Side-chain replacements in a minibinder against a clostridial metallopeptidase family protein

The target was a metallopeptidase family protein from Clostridia.

Target sequence: MDAFPSINEILEILNEIAEEIPGEFFRRLNKGIILLPDYKLHKNSKDPNKLYVMGEYSSDITGRQIRIYYGSLKKVYHDMPLEILKVKLKDVLLHEFTHHLESLAGENNLEIKDATALAKYMENDF

Starting binder, the first template: MNLVFEIDKNGVLTEEERKKIEERAGRKPSKEALKEFAKFLREQLEKSGAYSPPKFNGLKYIFR

Backbone model:
Amino acid sequence: MDAFPSINEILEILNEIAEEIPGEFFRRLNKGIILLPDYKLHKNSKDPNKLYVMGEYSSDITGRQIRIYYGSLKKVYHDMPLEILKVKLKDVLLHEFTHHLESLAGENNLEIKDATALAKYMENDF
Amino acid sequence: MNLVFEIDKNGVLTEEERKKIEERAGRKPSKEALKEFAKFLREQLEKSGAYSPPKFNGLKYIFR
Repeated sequence: MDAFPSINEILEILNEIAEEIPGEFFRRLNKGIILLPDYKLHKNSKDPNKLYVMGEYSSDITGRQIRIYYGSLKKVYHDMPLEILKVKLKDVLLHEFTHHLESLAGENNLEIKDATALAKYMENDF
Repeated sequence: MNLVFEIDKNGVLTEEERKKIEERAGRKPSKEALKEFAKFLREQLEKSGAYSPPKFNGLKYIFR
């Protein structure tokens, strides 16, 4: 069982995934996709079942950005075989990228699903 | 090509990094192309189980 990949190894995997996205869809993502070393807890996180933020998409007057949190990935996925981890990384990045696409298109389908998932977490057992 | 960058906590791209994003982006996609690709990605996420939370042991999900 190998140790969790280094931040540089995760960066390489994320770049491979990003290469699969057609270039036109990066439009207006002027603040890029960044990999941060820290972990982040959701503001509604509860003990003992903490809610880690793996990635997030932001849009404000200065631009649009996707952030991926290496520390959160490590906390949540530390036990996963590499091939499974790559699937999880793709899910994280594509989730945020979908927010970007919907934001540009004026849709909120994924935001509604996220809100539903958060509500289930807040219901005291999940 | 590097489209994902490691940044030491201030979240600001260098000018070179910003230019890489601009070069990648190219033409503006149609609203229909945006909707179609978003739908495709949502379906892929559904198939992988990304919307279904795992059992609680501090595990968790992306929010925005």

Nothing was measured in the laboratory: all structures and effects on binding were computed by a model.

1. The first variant combined A to G at position 25, R to Q at position 27 and L to N at position 59, and was predicted to bind more tightly. In the binder's second strand, L59 had only grazed the target, whereas N59 hydrogen-bonded to the backbone of target P48 and K50 and lay against N49. Binder G25 loosened its contact with target F26 and R27, and position 27 stayed peripheral. The new bonds may have helped, but no replacement was tested alone. This variant became the template.

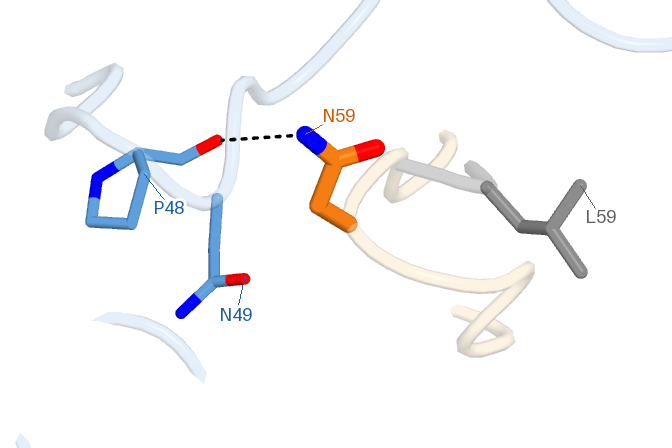
L to N at position 59, with the old side chain in gray laid onto the new pose, the new one in orange, and target P48 and N49 in blue. Only one of the repeated predictions is pictured each time, with dashes for its possible hydrogen bonds; the discussion ignores those that don't recur across predictions.

2. F to Y at position 63 left predicted affinity about the same. Either ring rested against target H42, L51 and V53, while the loop's backbone paired with target Y52 and M54. The added hydroxyl found no partner, and the template was kept.

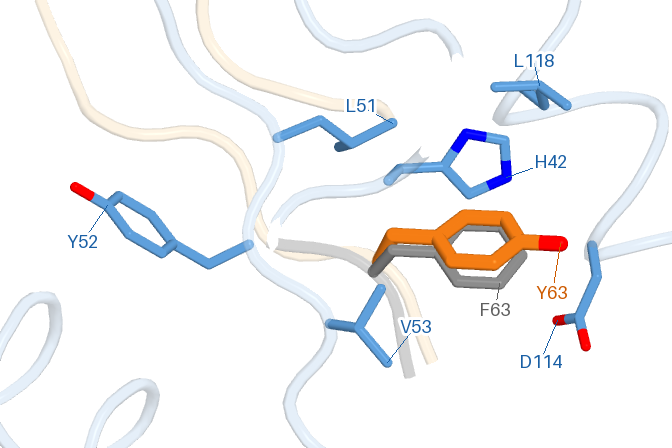
F to Y at position 63, among target H42, L51, Y52 and V53.

3. Together, I to S at position 21, L to M at position 34 and R to Q at position 42 were predicted to weaken binding greatly. In the binder's second helix, M34 lost leucine's contact with target L101, and neutral Q42 traded salt bridges to target E102 and E107 for a hydrogen bond to E102. In the first helix, S21 bonded to the backbone of target L29 instead of resting on G32. Poorer nonpolar fit and lost charge pairing could both have contributed. The variant was discarded.

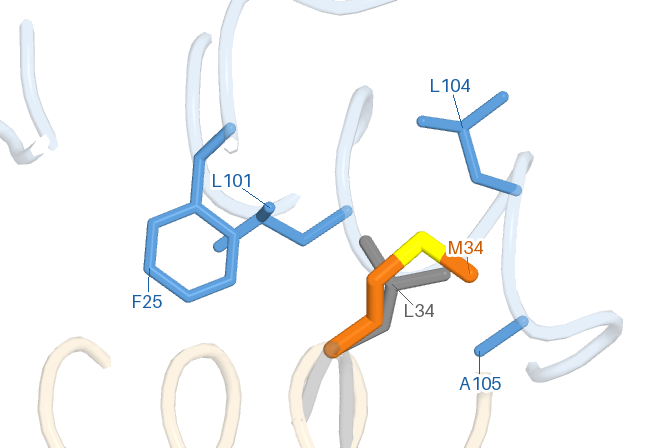
L to M at position 34, facing target F25, L101, L104 and A105.

4. With R to Y at position 24, the design was expected to be a weaker binder. Tyrosine still lay against target G23 and F26 and bonded to the backbone of I21, but arginine's salt bridge and hydrogen bond to target E19 were gone. This site in the first helix thus appeared to benefit from the guanidinium group, which supplies both a positive charge and several hydrogen-bond donors. R24 was retained.

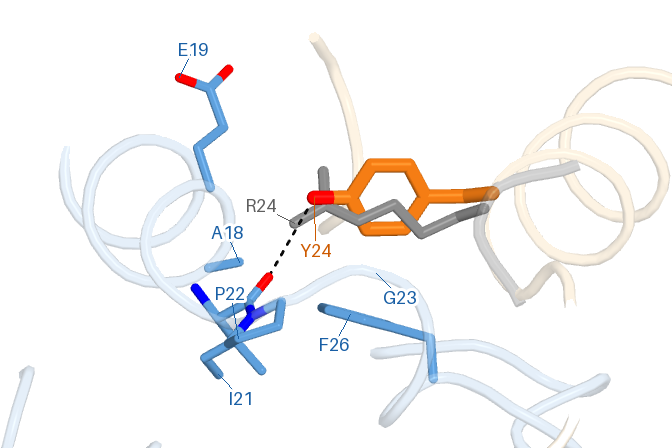
R to Y at position 24, near target E19, I21, G23 and F26.

5. F to V at position 5 made little difference to predicted binding. Both residues held target I33 and L35 through backbone hydrogen bonds, which probably explained why the ring was dispensable. The template stood.

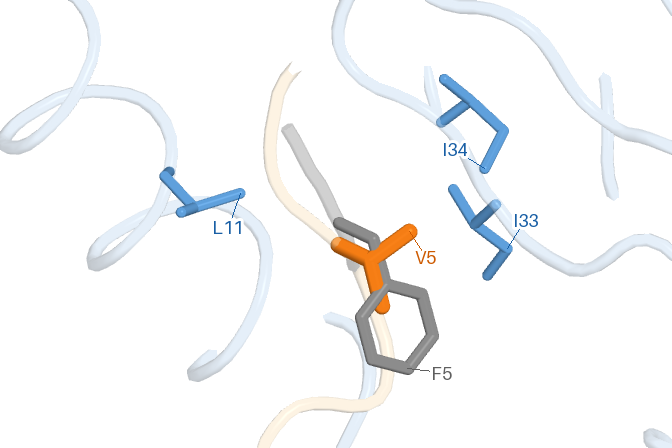
F to V at position 5, beside target L11, I33 and I34.

6. I to K at position 7 was predicted to strengthen binding. Lysine preserved the contact with target I34, as its long aliphatic stem allows, and its backbone gained a hydrogen bond to that of target L35. The side chain may therefore have acted indirectly, letting the binder's loop settle along the target strand. This variant became the template.

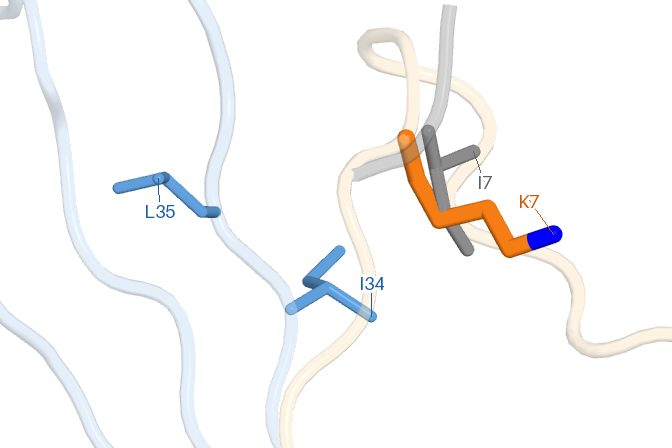
I to K at position 7, alongside target I34 and L35.

7. The next variant carried E to R at position 6, F to Y at position 56 and N to L at position 59, and predicted affinity hardly moved. R6 added a hydrogen bond to target N8 and contact with L11, and Y56 reached target M80, whereas F56 had lacked a stable partner. L59, however, gave up the backbone bond to target K50. Gains and losses may have cancelled, and the template was unchanged.

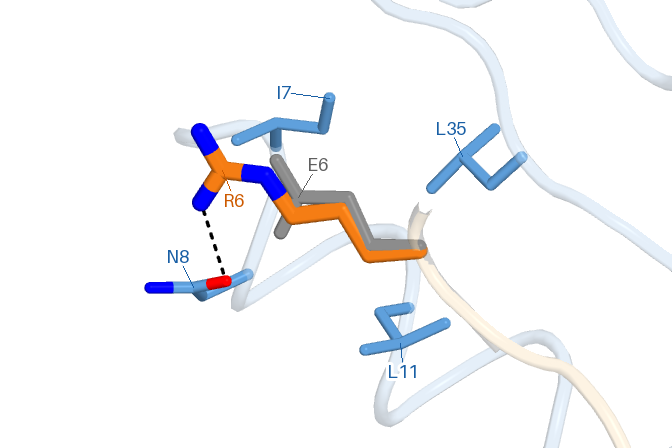
E to R at position 6, with target I7, N8, L11 and L35.

8. Alone, E to R at position 6 was predicted neither to boost nor to diminish binding. Arginine touched target I7, as glutamate had, and added a hydrogen bond to N8. Tolerance of a full charge reversal suggested that charge mattered little at this loop position. E6 stayed.

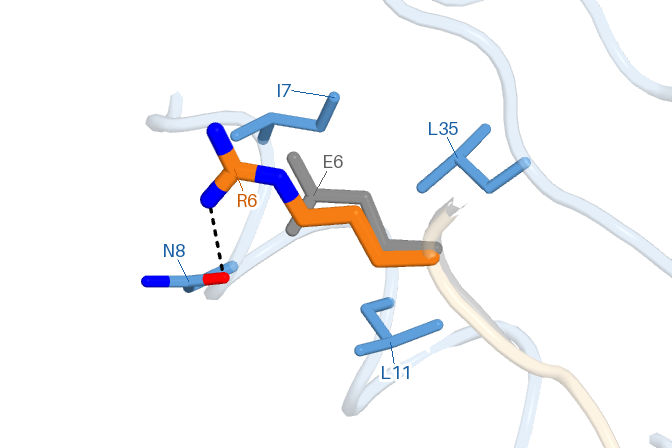
E to R at position 6, near target I7 and N8.

9. Combining E to R at position 6, G to A at position 25 and F to Y at position 56 gave no clear change in predicted affinity. R6 again reached target N8 and L11, the restored methyl group of A25 met target F26, and Y56 lay against target V76, Y77 and M80. The contacts did not explain why these additions brought no benefit. None was carried forward.

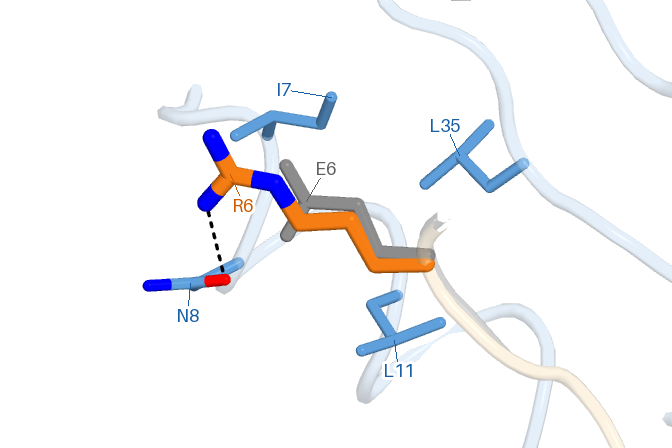
E to R at position 6, beside target I7, N8 and L11.

10. A variant with L to M at position 3, K to R at position 31 and S to A at position 48 was expected to bind about as well as the template. M3 kept target F26 but lost A18 and E19, and A48 lacked the hydroxyl that had bonded to target D91. Binder R31 gained a hydrogen bond to the backbone of target A105, perhaps in compensation. The template was kept.

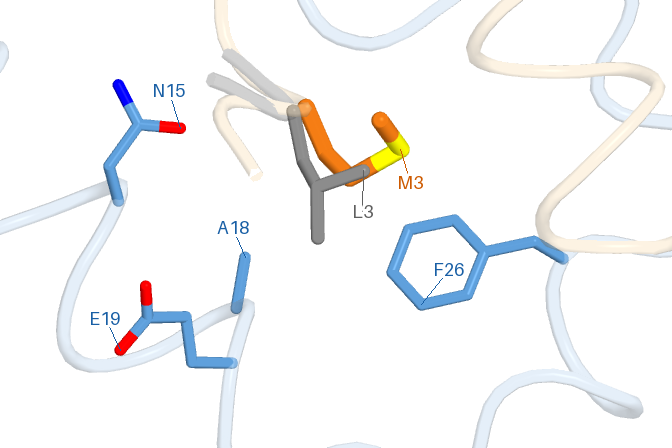
L to M at position 3, among target N15, A18, E19 and F26.

11. F to Y at position 56, by itself, left predicted binding essentially unchanged. Unlike phenylalanine, tyrosine in this first-strand position settled against target V76, Y77 and M80. The extra contact was evidently not sufficient to improve this template, and the replacement was not adopted.

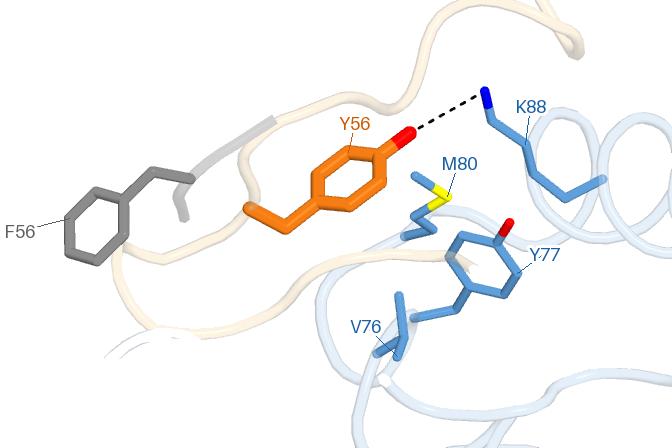
F to Y at position 56, with the old binder laid onto the new pose, near target V76, Y77 and M80.

12. After D to Q at position 8, K to R at position 9, L to Y at position 13 and L to Q at position 34, predicted affinity decreased sharply. The binder could not be placed reliably, so its new contacts were unknown. In the template, D8 and K9 had only brushed the target, L13 had rested on target K31, and L34 had sat among target F25, L101, L104 and A105. A polar amide in that hydrophobic patch was a plausible but unproven cause. The variant was dropped.

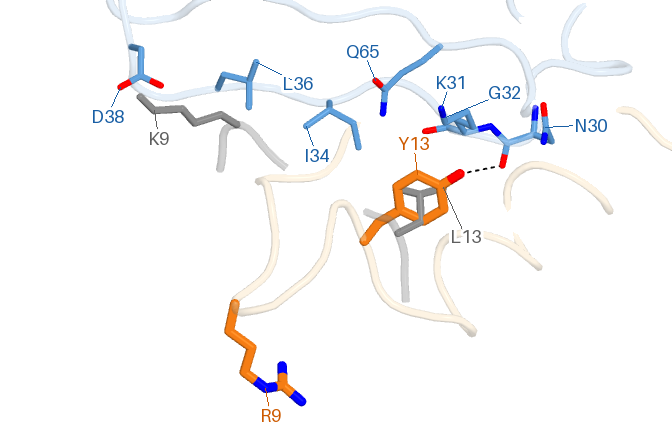
L to Y at position 13 and K to R at position 9, with target K31, I34, L36 and D38.

13. M to F at position 1, F to L at position 5 and E to M at position 6 had little joint effect on predicted affinity. F1 found no lasting partner, much like the loosely placed methionine, and L5 kept the backbone bonds to target I33 and L35. M6 extended its contact from target I7 to N8 and L11. These side chains appeared easy to exchange, and the template stood.

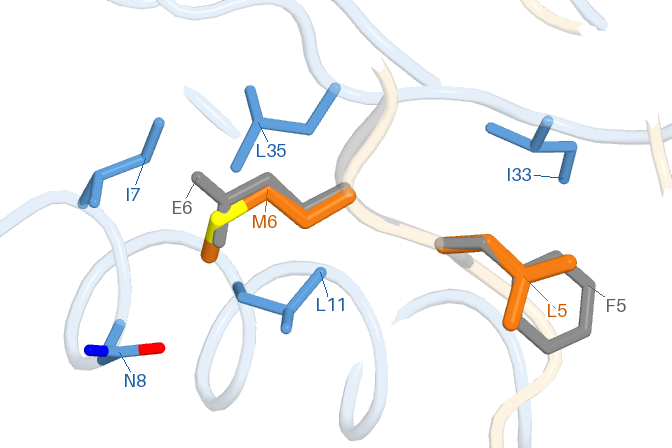
F to L at position 5 and E to M at position 6, beside target I7, N8, L11, I33 and L35.

14. G to A at position 25, P to K at position 54, F to Y at position 56 and N to L at position 59 were together predicted to boost binding. A25 fitted against target F26 and R27. Y56 met target V76, Y77 and M80 and hydrogen-bonded to D79, as did binder N57, while L59 left target P48 and K50 for V76. Binder A50 and P53 also gained contacts with target H95 and Y121, respectively. K54, the only replacement not tried before, had no stable contact. Removing proline may have freed the first strand to rearrange, but its effect was not separated from the combination. This variant became the template.

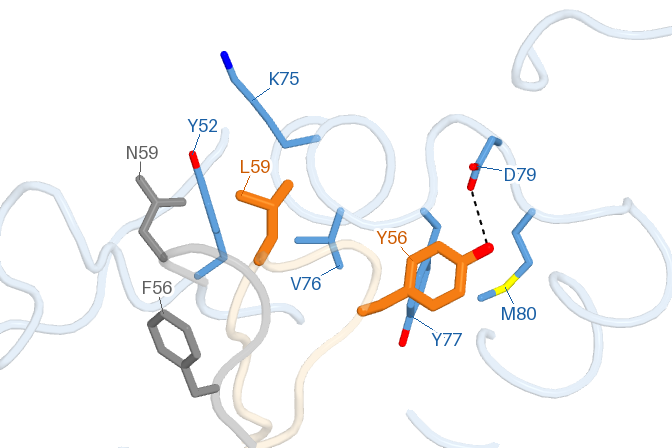
F to Y at position 56 and N to L at position 59, with the old binder laid onto the new pose, near target V76, Y77, D79 and M80.

15. A variant bearing R to Q at position 24, A to F at position 50, L to R at position 59 and Y to Q at position 61 was predicted to bind more weakly. Q24 lost arginine's polar links to target E19 and I21, and Q61 lost the ring's contacts with target Y52 and V76. F50 touched target H95 but no longer hydrogen-bonded to it, while R59 shifted from target V76 to Y52 and K75. The loss at position 24 echoed variant 4, although the others could have contributed. The template was retained.

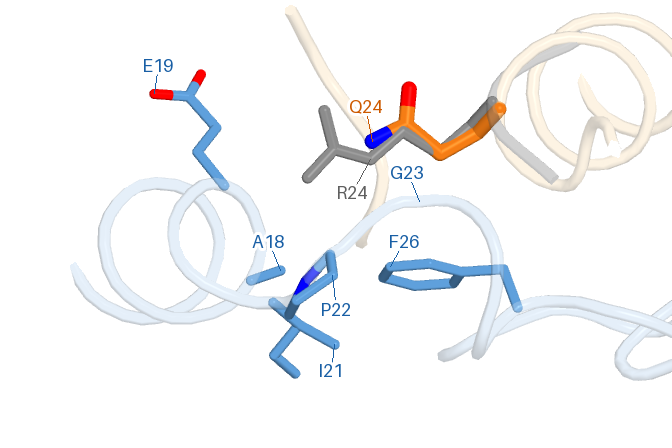
R to Q at position 24, facing target E19, I21, G23 and F26.

16. L to F at position 3, G to V at position 26, L to F at position 45 and K to L at position 55 were predicted to diminish binding severely. The binder shifted on the target: F3 lost target A18 and F26, and F45 lost target D91. Positions 26 and 55 made little or no contact before or after. The rings may have been too bulky for sites that fitted leucine, or valine may have strained a loop suited to glycine. None was kept.

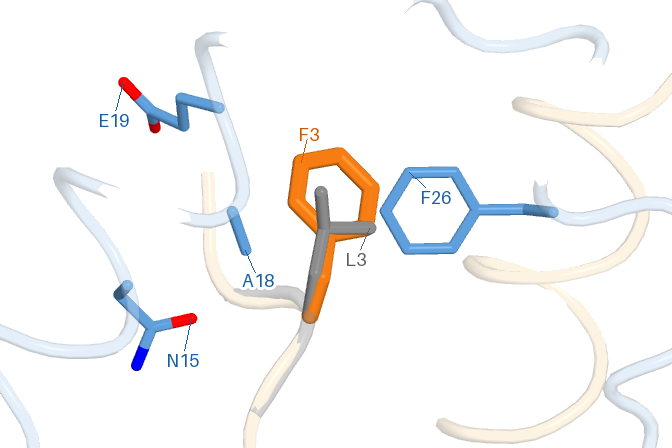
L to F at position 3, near target N15, A18, E19 and F26.

17. With V to K at position 4, R to K at position 24 and Y to K at position 56, the design was expected to be a far weaker binder. V4 had nestled among target L11, L14, N15 and I33, whereas K4 turned to target E19 and neighbouring binder residues changed partners. K24 held none of arginine's contacts despite its like charge. K56 formed a salt bridge with target D79 but lost Y77. A charge at the largely nonpolar V4 site plausibly displaced the loop, though this was not isolated. The variant was discarded.

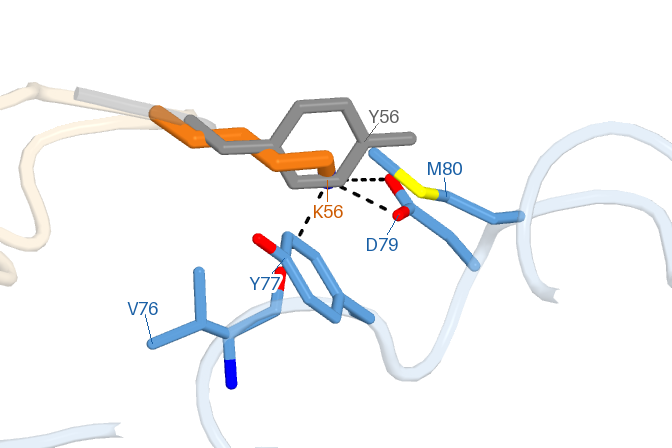
Y to K at position 56, with target V76, Y77, D79 and M80.

18. Predicted affinity held roughly steady after L to M at position 59. The longer, flexible methionine kept target V76 and also reached Y52 and K75, without evident benefit. L59 remained.

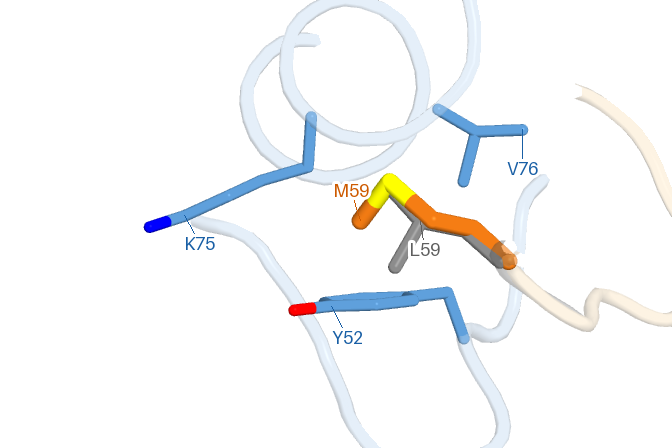
L to M at position 59, against target Y52, K75 and V76.

19. L to R at position 59 was predicted to leave binding much as it was. Arginine stayed against target V76, bonded to the backbone of K75 and V76, and formed a salt bridge with D79. Binder Y56 meanwhile lost its own bond to target D79, so one polar interaction may simply have displaced another. The template was kept.

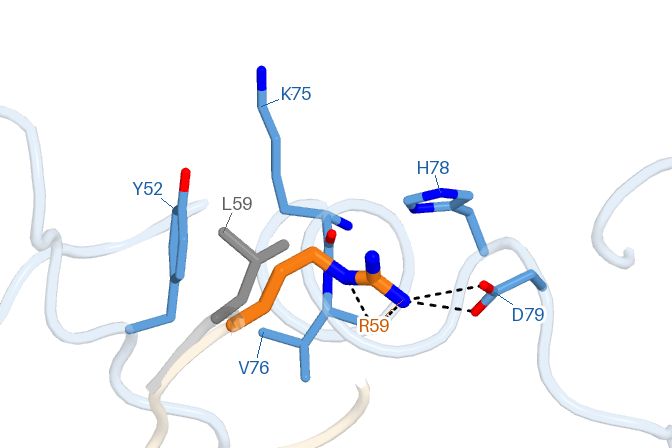
L to R at position 59, near target K75, V76, H78 and D79.

The best design was variant 14, which had a confidently modelled interface and was predicted to bind far more tightly than the start. Positions 25 and 59 had reverted, leaving I to K at position 7, R to Q at position 27, P to K at position 54 and F to Y at position 56.

Final sequence: MNLVFEKDKNGVLTEEERKKIEERAGQKPSKEALKEFAKFLREQLEKSGAYSPKKYNGLKYIFR

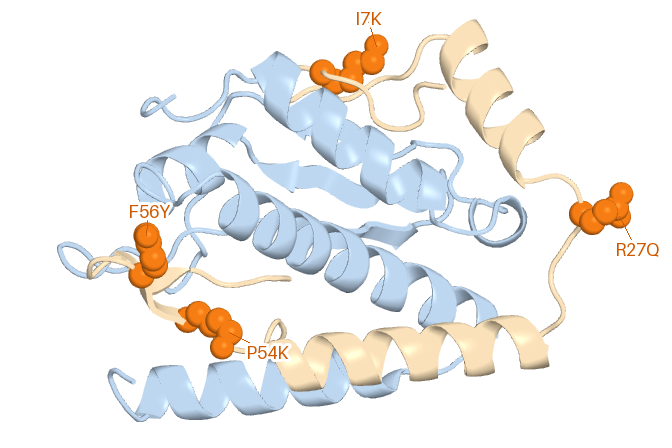
The final complex, with the target in pale blue, the binder in pale orange and the side chains that differ from the start as orange spheres.

Against this target, the predictions favored an N-terminal loop with aliphatic side chains at positions 3 and 4, facing target F26 and the L11, L14 and I33 patch. The backbone at positions 5 and 7 paired with the target strand at I33 and L35, and lysine was preferred to isoleucine at 7. Position 24 was best served by arginine, reaching target E19 and I21.

In the second helix, the favored design placed hydrophobic L34, F37, L41 and L45 along target F25, L101 and L94, with positively charged R42 beside target E102. Further on, it set tyrosines at 56 and 61 against target V76 and Y77, had lysine in place of proline at 54, and paired its C-terminal backbone with target Y52, M54 and G55. Support for these features came from modelled contacts and combined replacements, so their separate worth remained uncertain.

The predictions disfavored replacing R24 and, with less certain attribution, a charge at position 4, glutamine at 34, 42 or 61, and aromatic rings at 3 or 45. Positions 5, 6, 59 and 63 tolerated the alternatives tried, and added contacts there did not reliably increase predicted affinity.